# Substitutions in a minibinder against a Nocardioides PH domain-containing protein

The target was a PH domain-containing protein from Nocardioides.

Target sequence: MAVLRTVLGALLGGRADAARSDLAEAIGGEQVLLGPASASYRGSTGEHPRVKGNGTLALTPTRLLCRMVIGRPVDVDLASVTGVSTARTFAGSFVGGQTHLVVHTTTGDLAWFVPDLDQWHAAVQAAVASR

Starting binder sequence: MTLLEQAKAQGILVKDLKFDDDTGILTFTVFTTVQGKEYSEPVSVDYNKAMDQPGPGPMAKAIIKAGEKAAEKVYAAVEADQ

Predicted starting complex, target first:
Amino acid sequence: MAVLRTVLGALLGGRADAARSDLAEAIGGEQVLLGPASASYRGSTGEHPRVKGNGTLALTPTRLLCRMVIGRPVDVDLASVTGVSTARTFAGSFVGGQTHLVVHTTTGDLAWFVPDLDQWHAAVQAAVASR
Amino acid sequence: MTLLEQAKAQGILVKDLKFDDDTGILTFTVFTTVQGKEYSEPVSVDYNKAMDQPGPGPMAKAIIKAGEKAAEKVYAAVEADQ
Repeated sequence: MAVLRTVLGALLGGRADAARSDLAEAIGGEQVLLGPASASYRGSTGEHPRVKGNGTLALTPTRLLCRMVIGRPVDVDLASVTGVSTARTFAGSFVGGQTHLVVHTTTGDLAWFVPDLDQWHAAVQAAVASR
Repeated sequence: MTLLEQAKAQGILVKDLKFDDDTGILTFTVFTTVQGKEYSEPVSVDYNKAMDQPGPGPMAKAIIKAGEKAAEKVYAAVEADQ
């Protein structure tokens, strides 16, 4: 009987549900331009949280928001974004077969693995241009 | 029933989940209590290292694998007392 696997799975599933709920609450009444979607946060080079994590990611007209299963919240004000790019390596980290979405800000870079890189890249670029 | 049989019937539980936001180290304790005695094993998982592994759900895989390894130690400690 894999009772421990079930207990740990339920714990992680509950935290994933909480992350999605926290994201919905953080969005509030804002329009959602893309997401919410599962995403892998790859850290930051600046003041945003540096530890990687699984989470859920959403784009609004004002922010790019991420809430982690375990870890601190990430809110990127689109007004701070200076560029959006892609890269195979981020902050010395690489996972084969995956390309980072990289968001450049006045206080450093952040990165994610996202489900549809071209879609997220275009959406964030457009939202930054339209803010 | 042996102590080990009682422990397996009861199963392994988890407590003391803590995450260090600076280091990315997740810690927790797996444990069982048999005839009033607690048998426990600490677990730690490095999130940054786990998240660099390929494939789906690398964090969950690392947590479950580390937890199951620790559970084996808990059962061994119970067995040693019988």

All structures and binding effects here were computed rather than measured, and they may be mistaken.

## Around the target's N-terminal helix and K52

The first mutant, E68Y, changed a glutamate in binder helix 3 that formed a salt bridge with target R5. It yielded a binder predicted to grip the target less firmly than the starting design, which remained the current lead. The tyrosine lay against target L4, but that nonpolar contact apparently did not repay the loss of the charge pair.

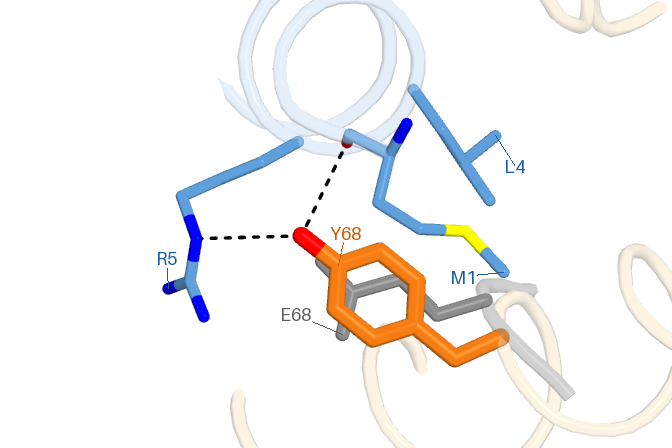
E68Y near target M1, L4 and R5, with the old side chain in gray, the new one in orange and target residues in blue. Only one of the repeated predictions is pictured each time, with dashes for its possible hydrogen bonds; the text goes by what most predictions agree on, which may be fewer bonds.

V14R modified the binder's first strand, where the valine rested on target L8. Predicted affinity held steady, and the valine was kept. In a shifted pose, the arginine lay along target V3 and V7 and hydrogen-bonded to T6. Its long aliphatic stem probably stood in for the valine, trading one set of helix contacts for another.

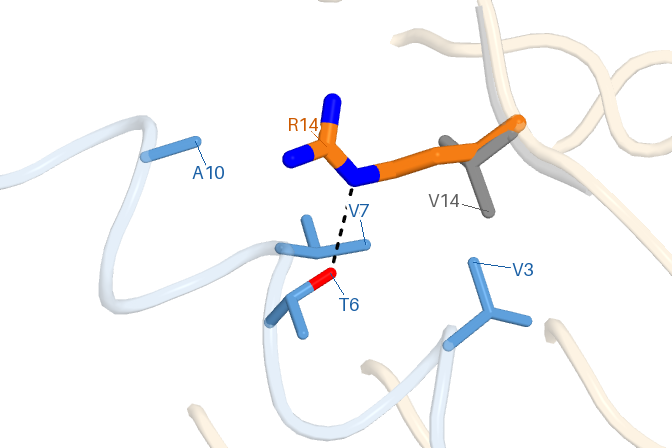
V14R near target V3, T6, V7 and A10, with the old binder laid onto the new pose.

Binder N48, in helix 2, touched target V51 and hydrogen-bonded to the K52 backbone. After N48D, the binder was predicted to hold on more tightly, and this mutant became the current lead. Aspartate kept both interactions and added packing and a salt bridge with K52. The likely advantage was a complementary charge delivered with almost no change of shape.

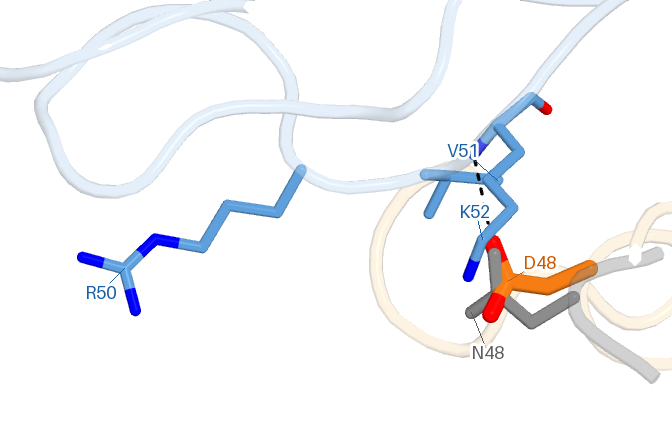
N48D beside target R50, V51 and K52.

I12G removed a binder loop side chain that leaned on target L4. The resulting binder was expected to grip just as firmly as the current lead, and was not taken further. Glycine only grazed target V3, L4 and V7, which suggests that the isoleucine's contact had contributed little.

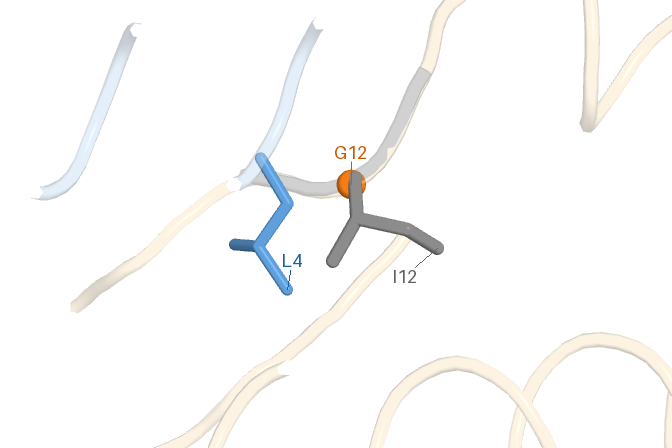
I12G beside target L4.

G67A added a methyl group to binder helix 3, where the glycine had scarcely reached target L4 and L8. Predicted affinity rose, and the alanine was carried forward. It settled against target L4, while binder E68, A71 and E72 gained contacts with target M1, although a few contacts elsewhere lapsed. The methyl probably filled a small gap, and alanine's greater helix propensity may also have helped.

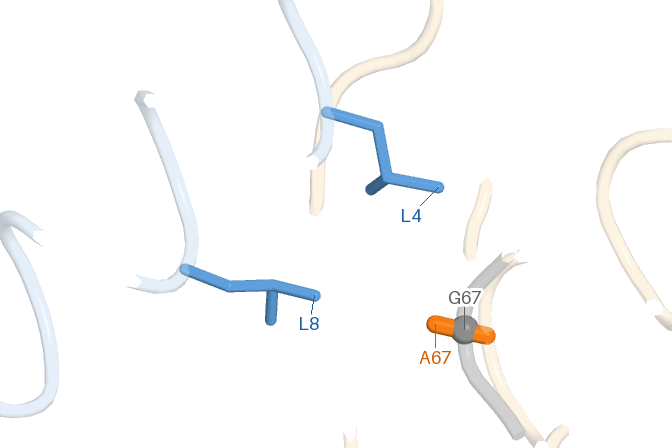
G67A with target L4 and L8.

## The binder's sheet and the loop facing target R72

Binder E41, in strand 4, had no consistent contact with the target. After E41S, the modelled binder held on about as tightly as the current lead, which stayed in place. Serine made no consistent contact either, so despite small changes in packing elsewhere, this position seemed to lie outside the interface.

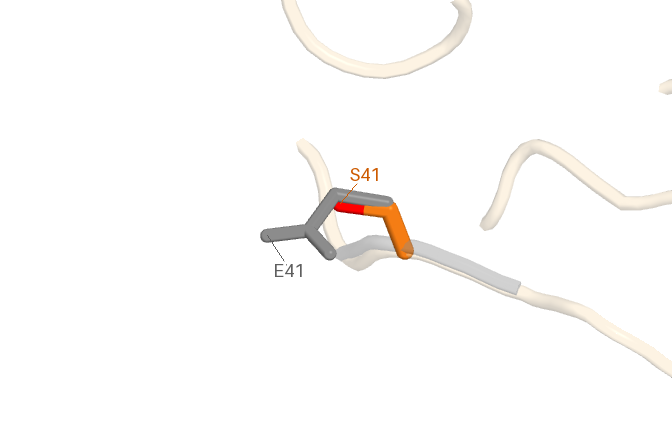
E41S, with no target residue close enough to be drawn.

V30M replaced a valine in binder strand 3 that only brushed target L4. It yielded a binder predicted to grip far less firmly, and was discarded. Methionine hardly touched L4 either, but binder I12, V14 and L17 lost their contacts with target L4, L8 and R15, respectively. The residue's own contacts did not explain so large a drop. Perhaps the longer, unbranched side chain disturbed the sheet that presented those residues.

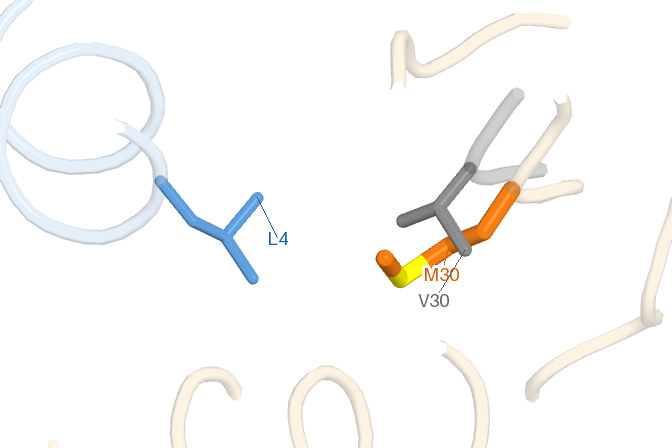
V30M near target L4.

D21K reversed the charge of a binder loop residue lying against target R72. Computed affinity fell, so the aspartate stayed. Lysine still touched R72, and neighboring binder D22 formed a salt bridge with it, but binder V14 and L17 lost contacts with target V7, L11 and R15. Placing a positive charge next to an arginine may have unsettled the fit.

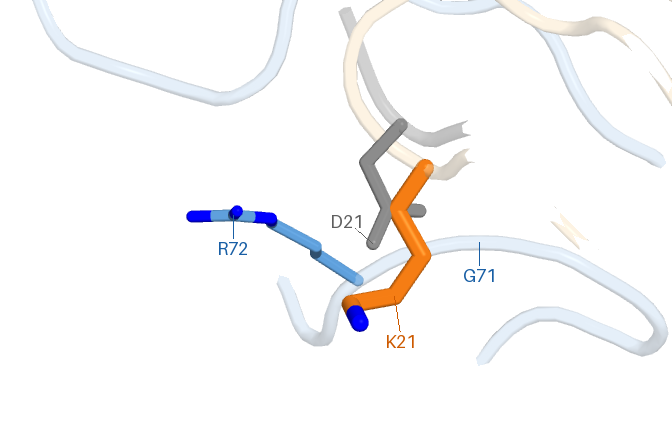
D21K beside target G71 and R72.

Next door, binder D22 made only glancing contact with target V51. After D22N, the binder was predicted to hold on about as tightly as before, and the current lead was unchanged. Asparagine was equally distant from V51, and the charge here appeared dispensable.

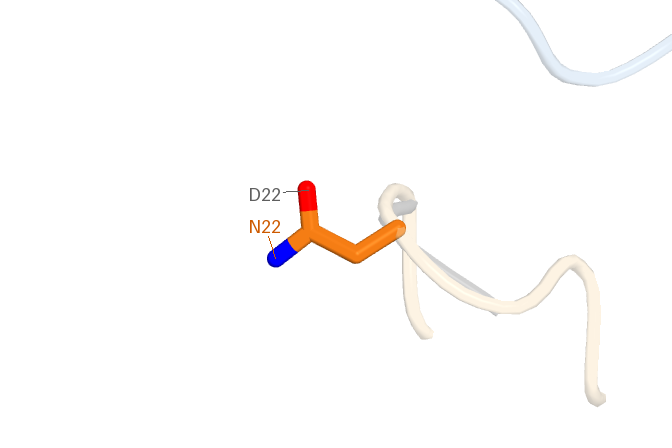
D22N, with no target residue near enough to be shown.

## Binder helix 3 and the surface around target L12

E72K reversed a charge in binder helix 3, where the glutamate rested against target M1. This gave a binder with an expected grip as firm as the current lead's, and it was not retained. Lysine largely let go of M1, so that contact was probably incidental.

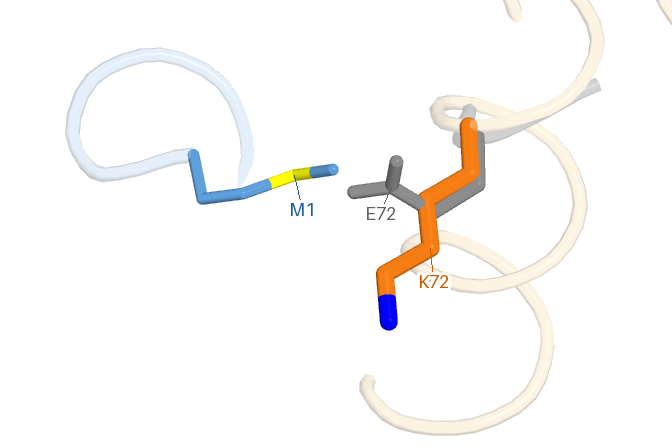
E72K near target M1.

M59E put a charge into the same helix in place of a methionine that contacted target L12. Predicted affinity rose, making this mutant the current lead. Glutamate gave up L12 and hydrogen-bonded to N54, on a target strand. The position could evidently reach either a nonpolar or a polar partner, and the polar pairing seemed to be worth more.

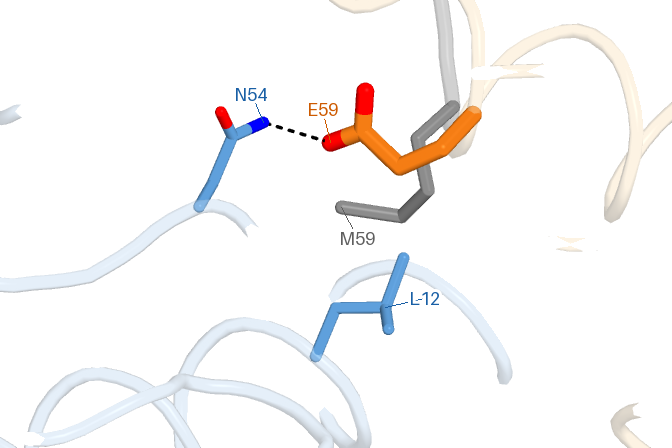
M59E with target L12 and N54.

Binder I64, also in helix 3, lay against target R5. After I64F, the binder held on about as tightly in the prediction, and isoleucine was kept. The ring touched both R5 and L8 of the target, while binder E68 lost its packing against R5. The gain and the loss may simply have cancelled.

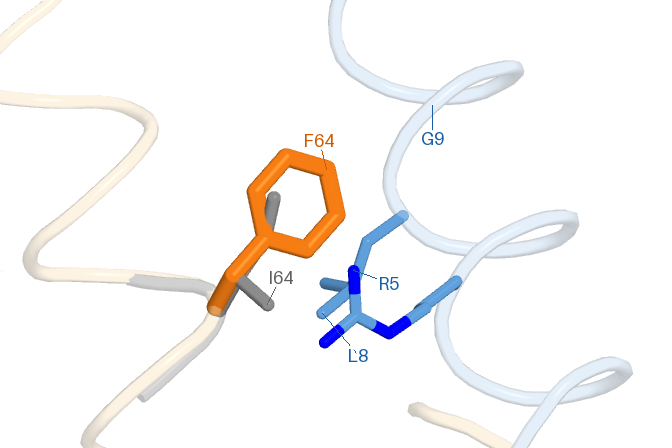
I64F beside target R5, L8 and G9.

L17W enlarged a binder loop residue that sat against target L11 and R15. It yielded a binder predicted to grip more firmly, which became the current lead. Tryptophan kept both contacts and also reached target L12 and I70, although binder L26 lost touch with I70. The broad indole probably suited this site because it could span the nonpolar surface between the target's helix and its I70 loop.

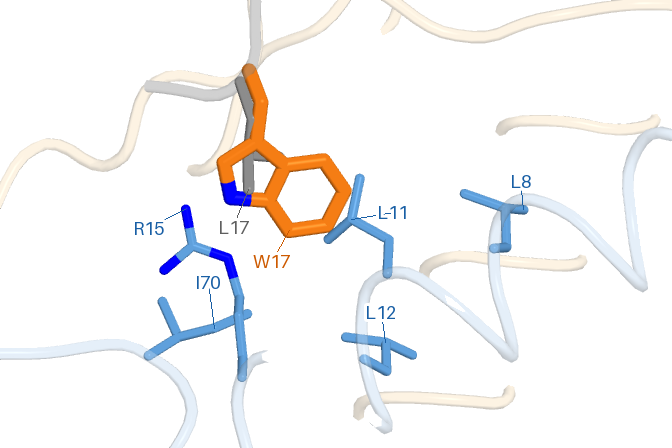
L17W among target L8, L11, L12, R15 and I70.

E68Q neutralized the binder glutamate that by now touched target M1 as well as pairing with R5. Computed affinity fell, and the glutamate stayed. Glutamine preserved the M1 contact but could not form the salt bridge. Because it is nearly the same shape as glutamate, this result, together with E68Y, pointed to the negative charge as the useful feature.

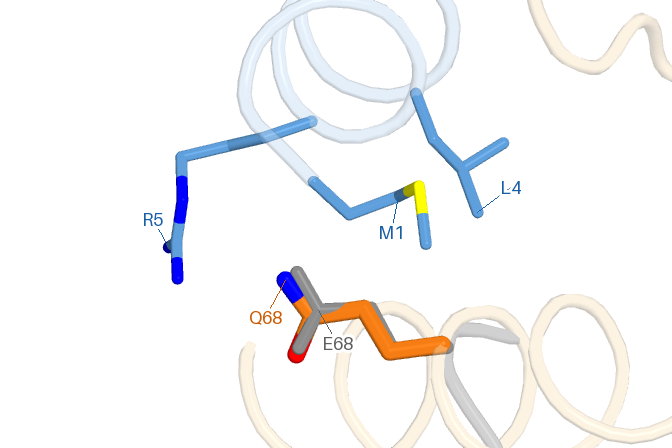
E68Q with target M1, L4 and R5.

E59M restored the binder's original methionine in place of the glutamate that hydrogen-bonded to target N54. The modelled binder then held on more loosely than the current lead, so E59 was retained. Methionine only skimmed N54 and did not regain target L12, which binder W17 now touched. The comparison favored glutamate in both backgrounds, supporting a role for the hydrogen bond.

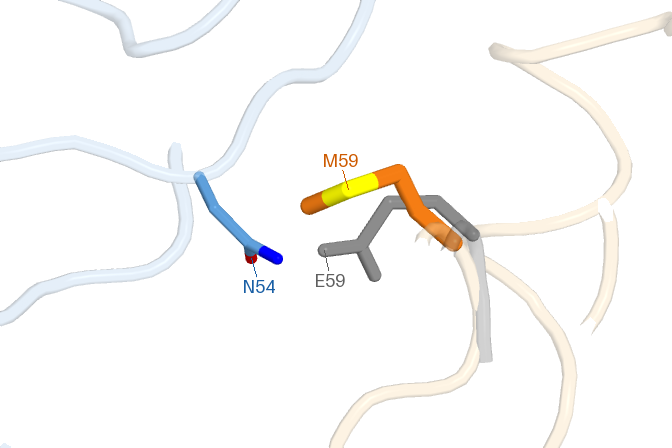
E59M beside target N54.

## The binder surface facing target V51, L4 and V7

T23S trimmed a methyl group from a binder loop residue that scarcely met target V51. It yielded a binder predicted to grip just as firmly, and the current lead stood. Serine made the same marginal contact, suggesting that the methyl had played little part in binding.

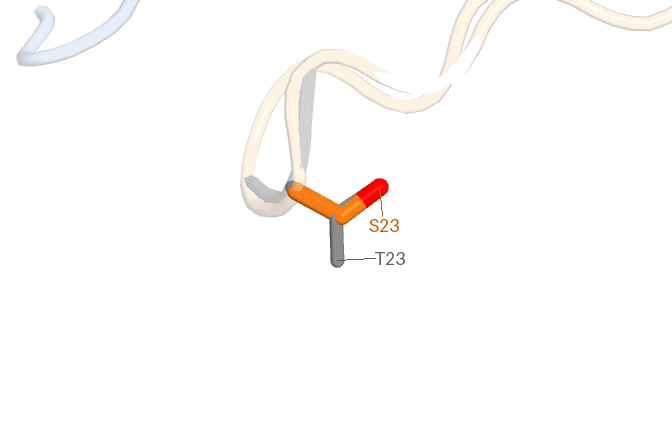
T23S, with no target residue within drawing distance.

A67Y introduced an aromatic ring into binder helix 3, where the alanine fitted against target L4. Predicted affinity fell, and alanine was kept. Tyrosine left L4 and only grazed target V7, while binder V14 lost target V7 and L8 and binder A71 lost target M1. Taken with G67A, this suggested a space that held a methyl well but was too small for a ring.

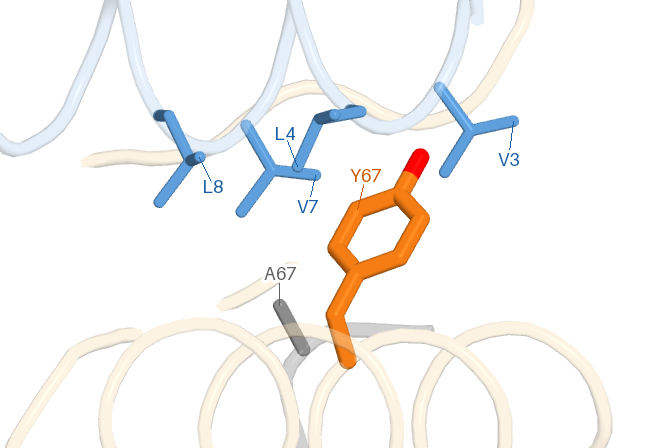
A67Y near target V3, L4, V7 and L8.

Binder F19, in strand 2, lay across target V51, I70 and G71. After F19L, the binder was expected to hold on more loosely than the current lead, and phenylalanine stayed. Leucine kept V51 and I70 but missed G71, and binder V14 and A67 lost their contacts with the target helix. The flat ring probably covered this patch better and helped to set the whole pose.

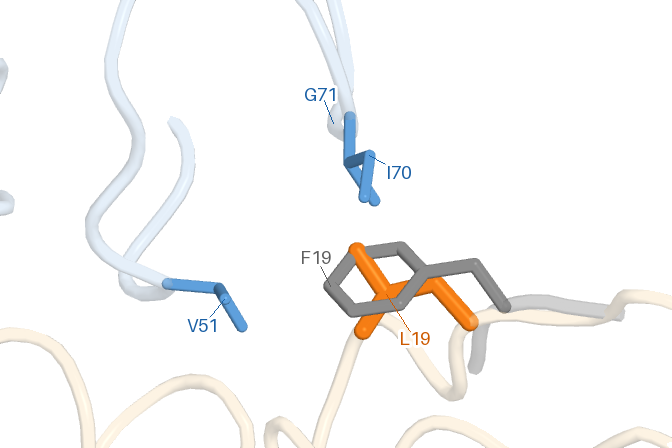
F19L with target V51, I70 and G71.

V14A shortened the binder strand residue that contacted target V7 and L8. It gave a binder predicted to grip less firmly, and was not kept. Alanine scarcely reached V7, binder W17 lost target L12, and the salt bridge from binder E68 to target R5 disappeared. Since arginine had been tolerated here, the position seemed to need enough side chain to reach the helix, rather than valine specifically.

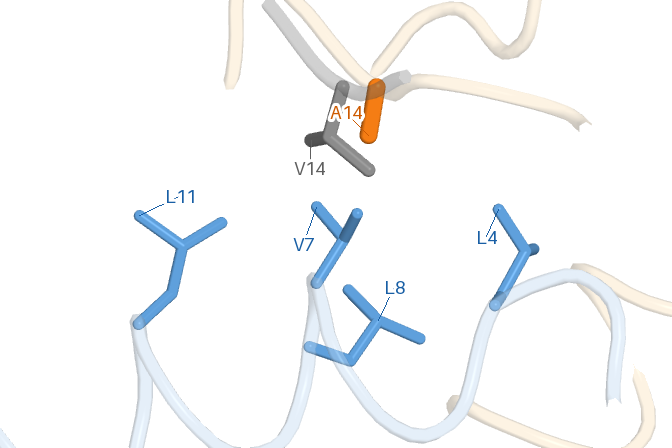
V14A near target L4, V7, L8 and L11.

## The complex and what the target wants

The best design combined L17W, N48D, M59E and G67A. It was predicted to bind far better than the starting design, with a confidently modelled interface.

Final binder sequence: MTLLEQAKAQGILVKDWKFDDDTGILTFTVFTTVQGKEYSEPVSVDYDKAMDQPGPGPEAKAIIKAAEKAAEKVYAAVEADQ

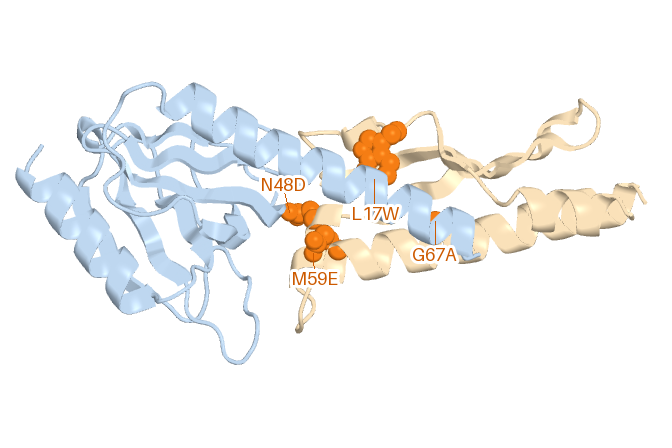
The whole final complex, with the target in pale blue, the binder in pale orange and the side chains that differ from the start as orange spheres.

The predictions favored nonpolar side chains sized to each part of the target's N-terminal helix and nearby loops. That meant a small alanine at binder position 67 against target L4, something larger than alanine at 14 against V7 and L8, and a tryptophan at 17 spanning L11, L12, R15 and I70. At binder position 19, an aromatic ring over target V51, I70 and G71 was preferred to leucine.

Around that packing, the predictions favored acidic residues: binder D48 paired with target K52, E68 with R5, and E59 hydrogen-bonded to N54. Binder M51 and D52 also engaged target R42 and K52, and binder Y47 and I63 rested on target I70 and L8, but none of these four was varied, so their importance was untested.

Binder positions 12, 22, 23, 41, 64 and 72 each tolerated the one substitution tried. The changes the predictions argued against were removing the acid at binder position 59 or 68, placing lysine at 21 beside target R72, shrinking 14 or 19, and crowding 67. The largest predicted loss came from methionine in place of binder V30, a reason to be careful with sheet residues even when they hardly reach the target.